# Tuning a minibinder against a profilin-like protein

The target is a profilin-like protein from Thoracicalcarea.

Target sequence: MSWQDYITKQLLSTNLVKDALIAGADGAIWAQSKNLKSTKEELQPIIKGIKDGGGALTTSGVKFSGTKFIFLSGNAGKCIRAKKAKVGLHAAMTDKTVVVSLYEDPVQHGECAAVVEKFCDFLKGKNY

Starting binder: SILEDVKDNPEESAELADSLLDLREVSRGNPEKFAVYQRMAYENRKIMLAQGVSPEEVERRFAQ

Modelled complex:
């Protein structure tokens, strides 16, 4: 199963994740859903912000796929949460990966986060 | 910064005002995060006024 298949079959198929991206912990993009146009450069501040629980993101915002989201919260080493209008962002890390997902109202952050965290647990079981 | 990005775009500053309501909610009980909210809300109000948004419309968006 490819990295693109994981996006389609474990994330998008839930209808709780609007868009998703999977990258290595260094920011190298392995797959991203059809409408995303993110880059390794955008992912570096996100990865750093996950590790420190927000840091510079609290004032700079979270730039992802050319859009800037307002940082809401973070759990250092695990994940961050951000939002712009009706679109929310949840980004989480495992040892070797970062997963960035978007959701849209009326999907709630907790619903999207649960899907992403379950997928991260699956990746951890495969030594990612 | 987010604040610099919205200065030239009234639609973006209005969207920031709406998004700041979400930041306000998650900042309850956290003085440091609430201070971030207050600073951003204050600066965005000034930006909206400078963009020509009426004081009444600014107040409507921040009246919570």

Every structure and binding outcome here is a computed prediction, with no measurement behind it.

## The N-terminal loop and first helix

Q: Does a first step, glutamine in place of the binder's Ser1 and leucine in place of its Ser19, leave binding unchanged?

A: No, predicted binding goes down. Ser1, in the opening loop, only grazes the target, while Ser19, in helix 1, hydrogen-bonds to the backbone of target Ala85. Leucine's side chain cannot make that bond, a possible cause, though the variant has no reliable bound structure. The starting binder remains the parent, the best design so far, on which the next mutations are made.

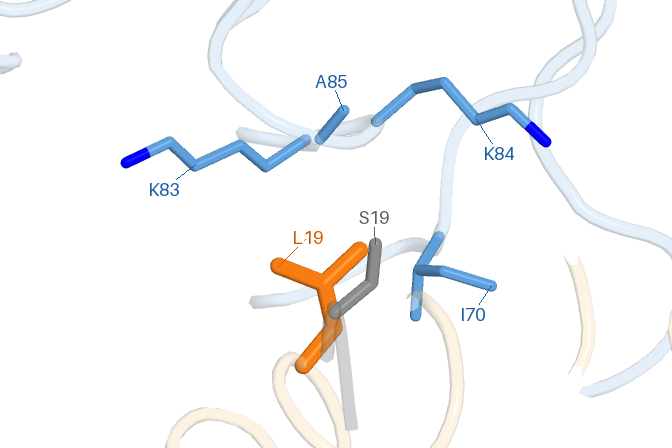
Leucine in place of Ser19 near target Lys84 and Ala85, with the old side chain gray, the new one orange and target residues blue. Dashes in these pictures mark polar contacts in a single prediction; the text counts only contacts that most of the models share.

Q: Which way does affinity move with threonine in place of both Ile2 and Leu16?

A: Sharply downward, in the prediction. Ile2 nestles against target Gly61, Lys68 and Ile70, and Leu16 brushes Ile70 from helix 1. The variant cannot be placed confidently, but small, polar threonines plausibly cover this patch poorly.

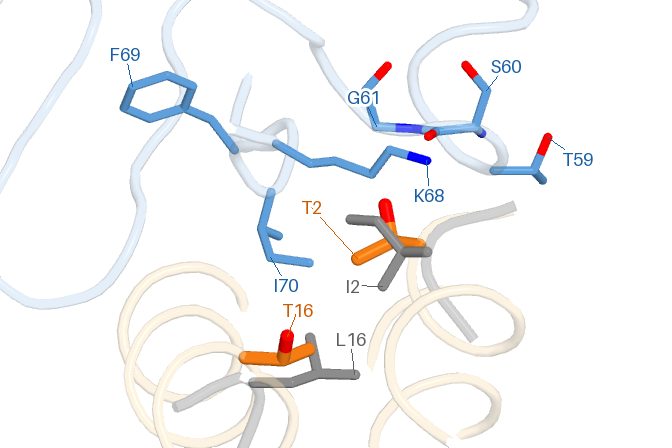
Threonines in place of Ile2 and Leu16, with target Gly61, Lys68 and Ile70.

Q: Does leucine in place of Ile2, with lysine in place of Glu12, favour binding or disfavour it?

A: It is predicted to disfavour it strongly. Glu12, in helix 1, forms a salt bridge with target Lys84, which lysine would be expected to repel. The new arrangement is uncertain, and leucine's different branching could also matter.

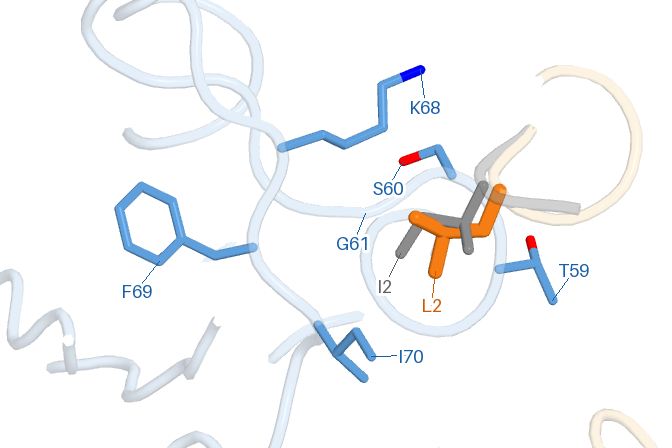
Leucine in place of Ile2, with target Gly61, Lys68 and Ile70.

Q: Consider valine in place of Asp22 and glutamate in place of Val26. Do they raise, lower or preserve binding?

A: They roughly preserve predicted binding, so the parent stays. In helix 1, Val22 keeps the contact with target Leu72 but gives up a salt bridge to target Lys83. Glu26 trades packing against Leu72 for a bridge to target Arg81, and binder Ile2 leaves target Gly61. Gains and losses may cancel.

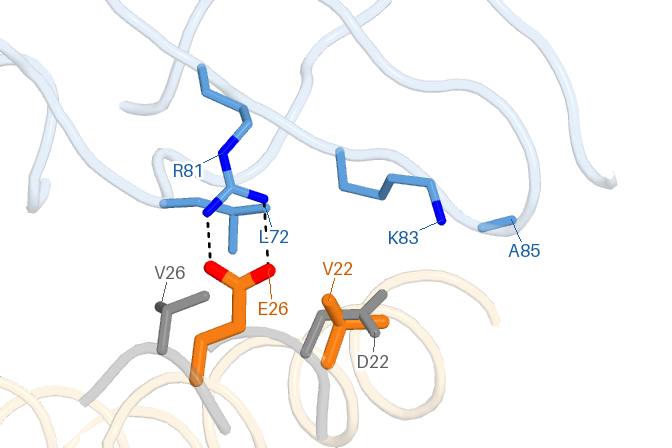
Valine in place of Asp22 and glutamate in place of Val26, with target Leu72, Arg81 and Lys83.

Q: Judge the variant with leucine in place of Ser19 and glutamate in place of Asp22: does binding drop?

A: Yes, computed binding drops, and no dependable complex emerges. Glutamate keeps the charge that pairs with target Lys83, while leucine again removes the hydroxyl facing target Ala85. That casts suspicion on Leu19, though it is never tested alone.

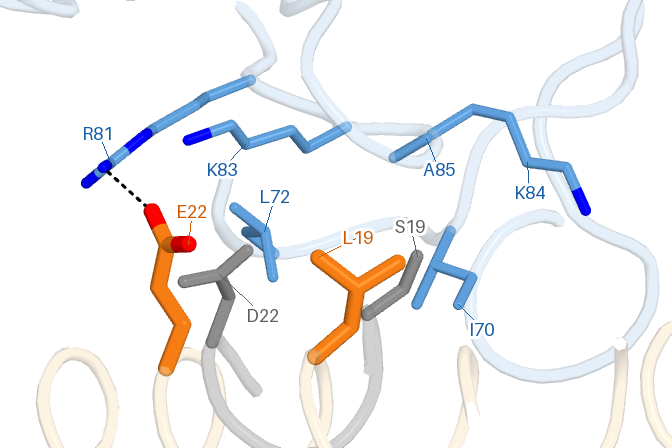
Leucine in place of Ser19 and glutamate in place of Asp22, with target Lys83 and Ala85.

Q: With phenylalanine in place of Leu23 and tyrosine in place of Val26, how well does this binder bind?

A: Far less well, the prediction says. In the parent, both helix 1 residues rest against target Leu72, and Leu23 also meets target Ile70. Aromatic rings may be too bulky here, although there is no trustworthy pose to confirm it.

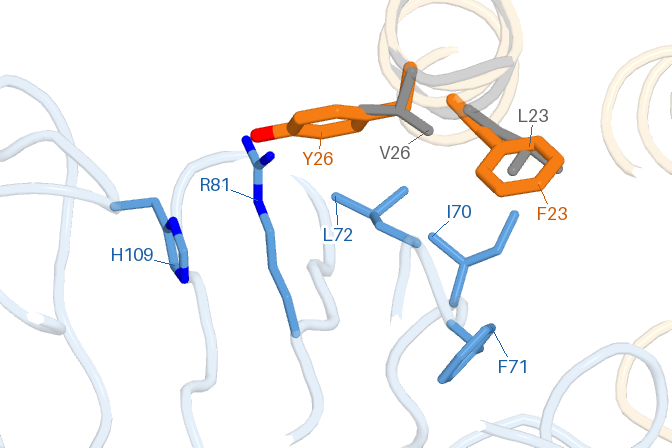
Phenylalanine in place of Leu23 and tyrosine in place of Val26, laid onto the parent's pose beside target Ile70 and Leu72.

Q: Do glutamate in place of Ser19 and arginine in place of Lys46 leave binding unchanged?

A: Yes, modelled binding is about the same, and neither is kept. Glu19 retains the hydrogen bond to target Ala85 and adds packing against target Ile70 and Lys84. Perhaps offsetting that, binder Leu23 and Met40 lose Ile70, and binder Lys33 loses its hydrogen bond to target Leu72. Position 46, in helix 2, makes no lasting contact either way.

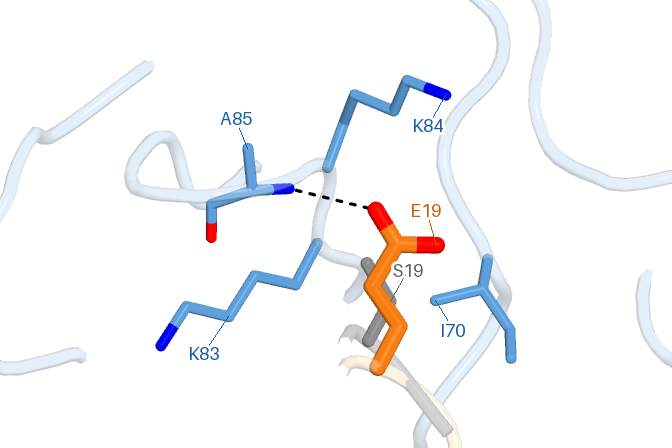
Glutamate in place of Ser19, with target Ile70, Lys84 and Ala85.

Q: Where does affinity go with tyrosine in place of Glu12 and histidine in place of Glu15?

A: Steeply downward, as computed. Both helix 1 glutamates form salt bridges with target Lys84. The variant's placement is unresolved, but removing that negative charge is a likely cause.

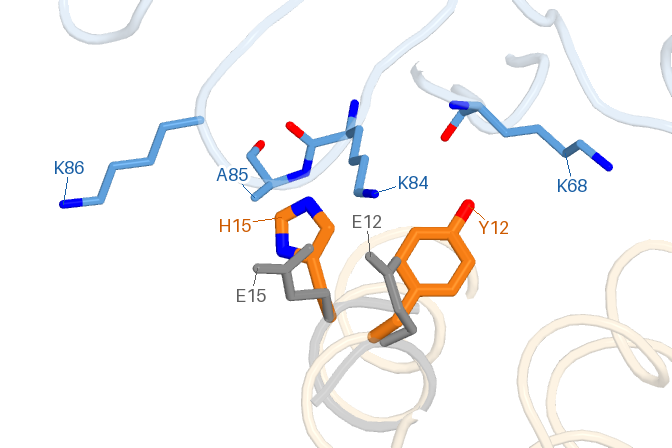
Tyrosine in place of Glu12 and histidine in place of Glu15, laid onto the parent's pose near target Lys84.

Q: Do phenylalanine in place of Leu20 and threonine in place of Asp22 favour binding or disfavour it?

A: They heavily disfavour predicted binding, leaving no convincing complex. Leu20 leans on target Ile70 from helix 1, where a ring may fit badly. Threonine also cannot bridge to target Lys83, although that loss is tolerated in the Val22 and Glu26 variant.

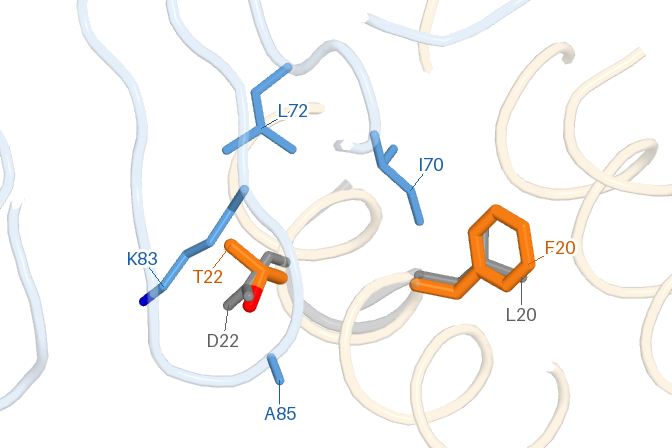
Phenylalanine in place of Leu20 and threonine in place of Asp22, with target Ile70, Leu72 and Lys83.

Q: Consider glutamate in place of Ser1 and alanine in place of Leu20. Is binding raised, lowered or preserved?

A: Greatly lowered, according to the prediction. Ser1 hardly engages the target, whereas alanine is probably too short to replace Leu20 against target Ile70. With both changed and the pose uncertain, neither can take the blame alone.

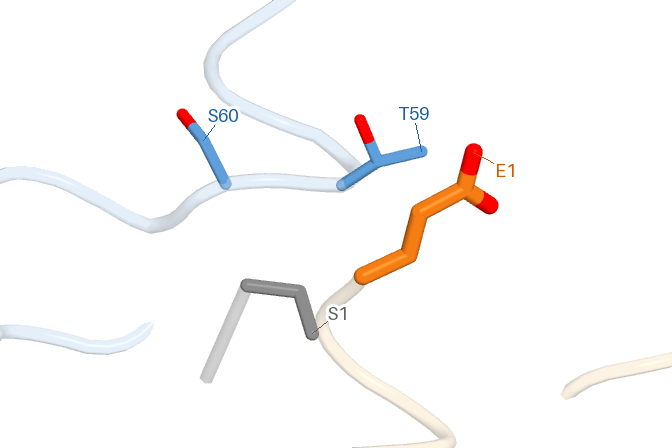
Glutamate in place of Ser1, with target Thr59 and Ser60.

Q: Judge glutamate in place of Ile2 together with valine in place of Leu20: does binding drop?

A: Yes, modelled binding drops a long way, and the binder finds no clear position. Both original residues touch target Ile70. A charge beside that nonpolar side chain and a shorter reach from position 20 could each be costly.

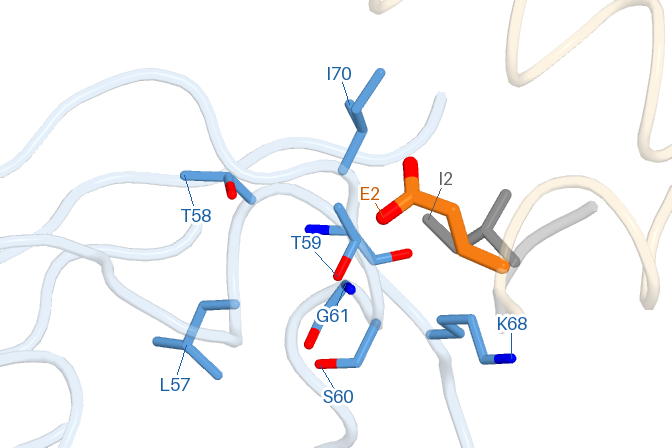
Glutamate in place of Ile2, with target Gly61, Lys68 and Ile70.

Q: With methionine in place of Ile2 and aspartate in place of Ser19, how well does the binder bind?

A: Better, by prediction, and this becomes the parent. Met2 keeps isoleucine's partners, adds target Ser60 and Phe69, and makes a backbone-to-backbone hydrogen bond with target Thr59. Asp19 keeps the bond to target Ala85 and settles against target Lys84, while binder Asp22 slips off target Leu72. Methionine's flexible reach and aspartate's charge near lysines may both help.

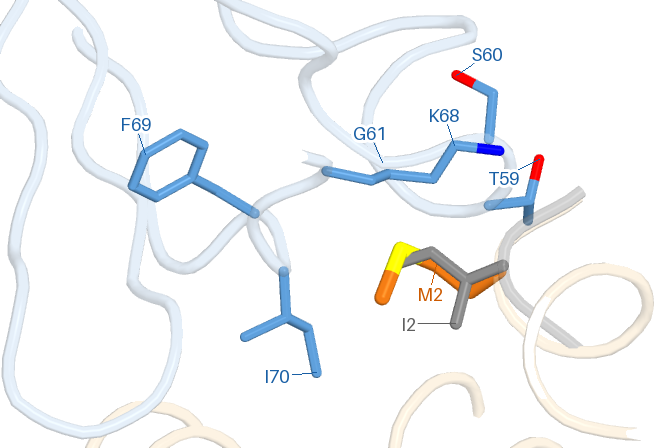
Methionine in place of Ile2, with target Thr59, Ser60, Phe69 and Ile70.

Q: Do asparagine in place of Asp5 and alanine in place of Ser13 leave binding unchanged?

A: No, predicted binding goes up, and both carry forward. Local contacts do not explain it: in the loop, Asn5 only skims target Lys68, where Asp5 had packing and a salt bridge, and position 13 has no stable target contact. Alanine may steady helix 1. Elsewhere, binder Asp19 gains a bridge to target Lys83, and binder Met40 meets target Thr59.

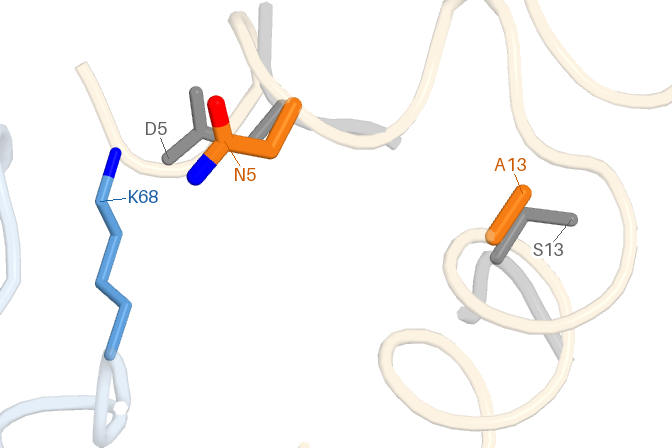
Asparagine in place of Asp5 and alanine in place of Ser13, with target Lys68.

## The second helix and the loops

Q: Which way does affinity move with aspartate in place of Ser1 and leucine in place of Lys33?

A: Upward, as modelled, giving a new parent. Position 1 hydrogen-bonds to target Lys68 through its own backbone before and after. In helix 2, Leu33 exchanges lysine's bond to the backbone of target Leu72 for packing against target Phe71, and binder Val36 now meets target Thr58 and Thr59. A nonpolar residue may seat this helix better, though Asp1 could contribute.

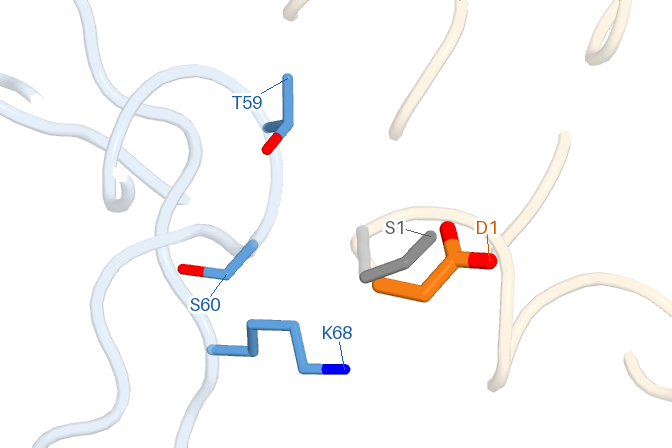
Aspartate in place of Ser1, with target Thr59, Ser60 and Lys68.

Q: Do aspartate in place of Asn30 and arginine in place of Val36 favour binding or disfavour it?

A: They strongly disfavour computed binding. Position 30, in the loop between helices, has no steady target partner. Arg36 hydrogen-bonds to the backbones of target Thr58 and Phe71 but loses valine's contact with Thr59. Although binder Asp19 gains contacts, binder Asp1, Met2 and Glu12 lose their links to target Lys68, Phe69 and Lys84, respectively. The long arginine may nudge the whole binder aside.

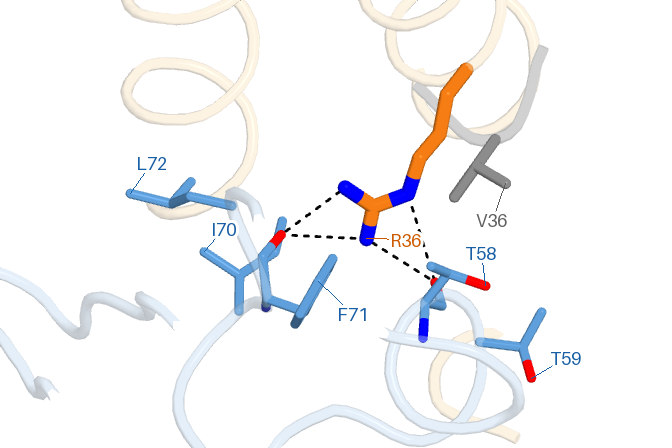
Arginine in place of Val36, with target Thr58, Thr59 and Phe71.

Q: Consider alanine in place of Val6 and valine in place of Arg28. Do they raise, lower or preserve binding?

A: They lower predicted binding severely. Neither loop position holds on to the target, before or after, so the effect may run through the binder's shape. Binder Met2 loses target Ser60 and Gly61, and binder Asp1 swaps its backbone bond to target Lys68 for a salt bridge.

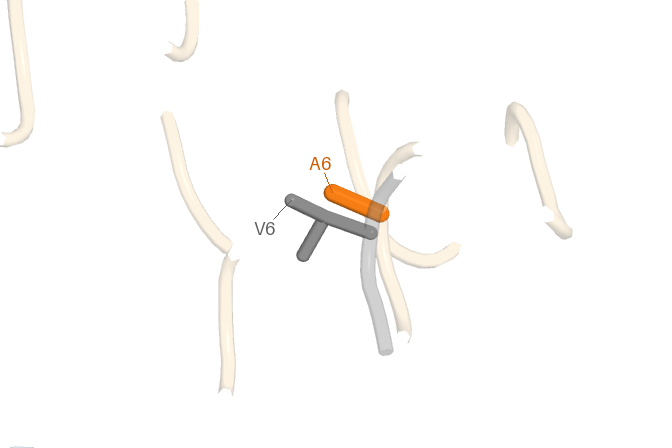
Alanine in place of Val6, with no target residue close enough to draw.

## In and around the two helices

Q: Judge the variant with methionine in place of Arg24 and valine in place of Arg28: does binding drop?

A: Yes, expected binding plunges, and no credible pose remains. Neither Arg24, in helix 1, nor Arg28 steadily touches the target, so contacts offer no explanation. Val28 is shared with the previous step, hinting that it may disturb the connecting loop.

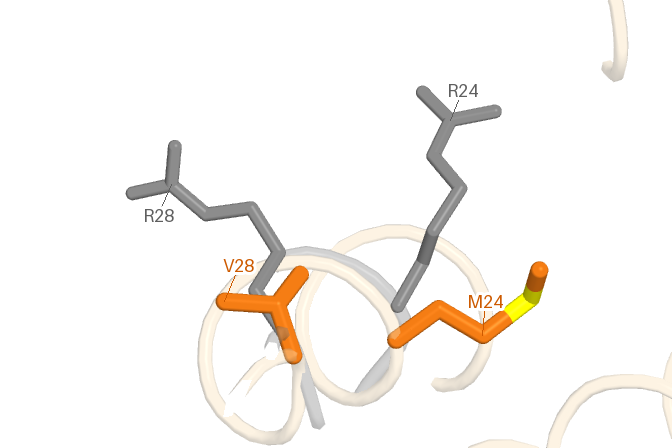
Methionine in place of Arg24 and valine in place of Arg28, laid onto the parent's pose with no target residue near enough to draw.

Q: With methionine in place of both Leu20 and Leu33, how well does the binder bind?

A: About as well as before, by prediction, so the parent stands. Met20 only brushes target Ile70, while Met33 keeps target Phe71 and adds Thr58. Binder Met40 shifts from target Thr59 to Ile70, perhaps covering for the looser contact at position 20.

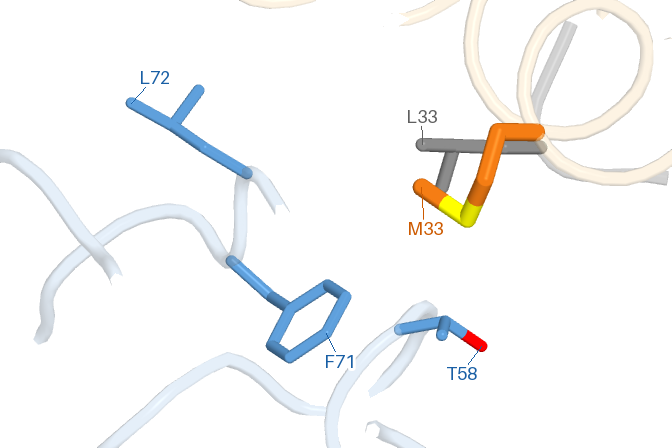
Methionine in place of Leu33, with target Thr58 and Phe71.

## The whole interface

The best design carries Asp1, Met2, Asn5, Ala13, Asp19 and Leu33. It is predicted to bind far better than the start, with a confidently modelled interface.

Final sequence: DMLENVKDNPEEAAELADDLLDLREVSRGNPELFAVYQRMAYENRKIMLAQGVSPEEVERRFAQ

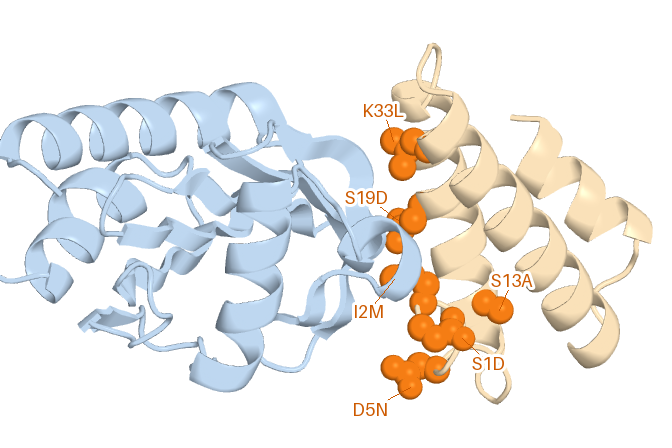
The final complex, with the target pale blue, the binder pale orange and side chains that differ from the start as orange spheres.

The predictions favour nonpolar, non-aromatic side chains along the target's strand from Lys68 to Leu72. Binder Met2 covers one end, Leu20 and Leu23 meet target Ile70, Leu33 meets target Phe71, and Leu23 and Val26 meet target Leu72. Binder Val36 and Met40 extend this surface to target Thr59. Methionines at 20 and 33 are tolerated together.

They also favour acidic binder residues at 12, 15, 19 and 22, facing target Lys83 and Lys84, with position 19 able to hydrogen-bond to target Ala85.

Because the mutations come in pairs, the warnings are inferences. The predictions argue against aromatic rings at binder positions 20, 23 and 26, shorter side chains at 20, polar ones at 2, leucine at 19, arginine at 36, and stripping the charge from 12 and 15. They also caution against valine at 28, even though that position makes no steady contact with the target.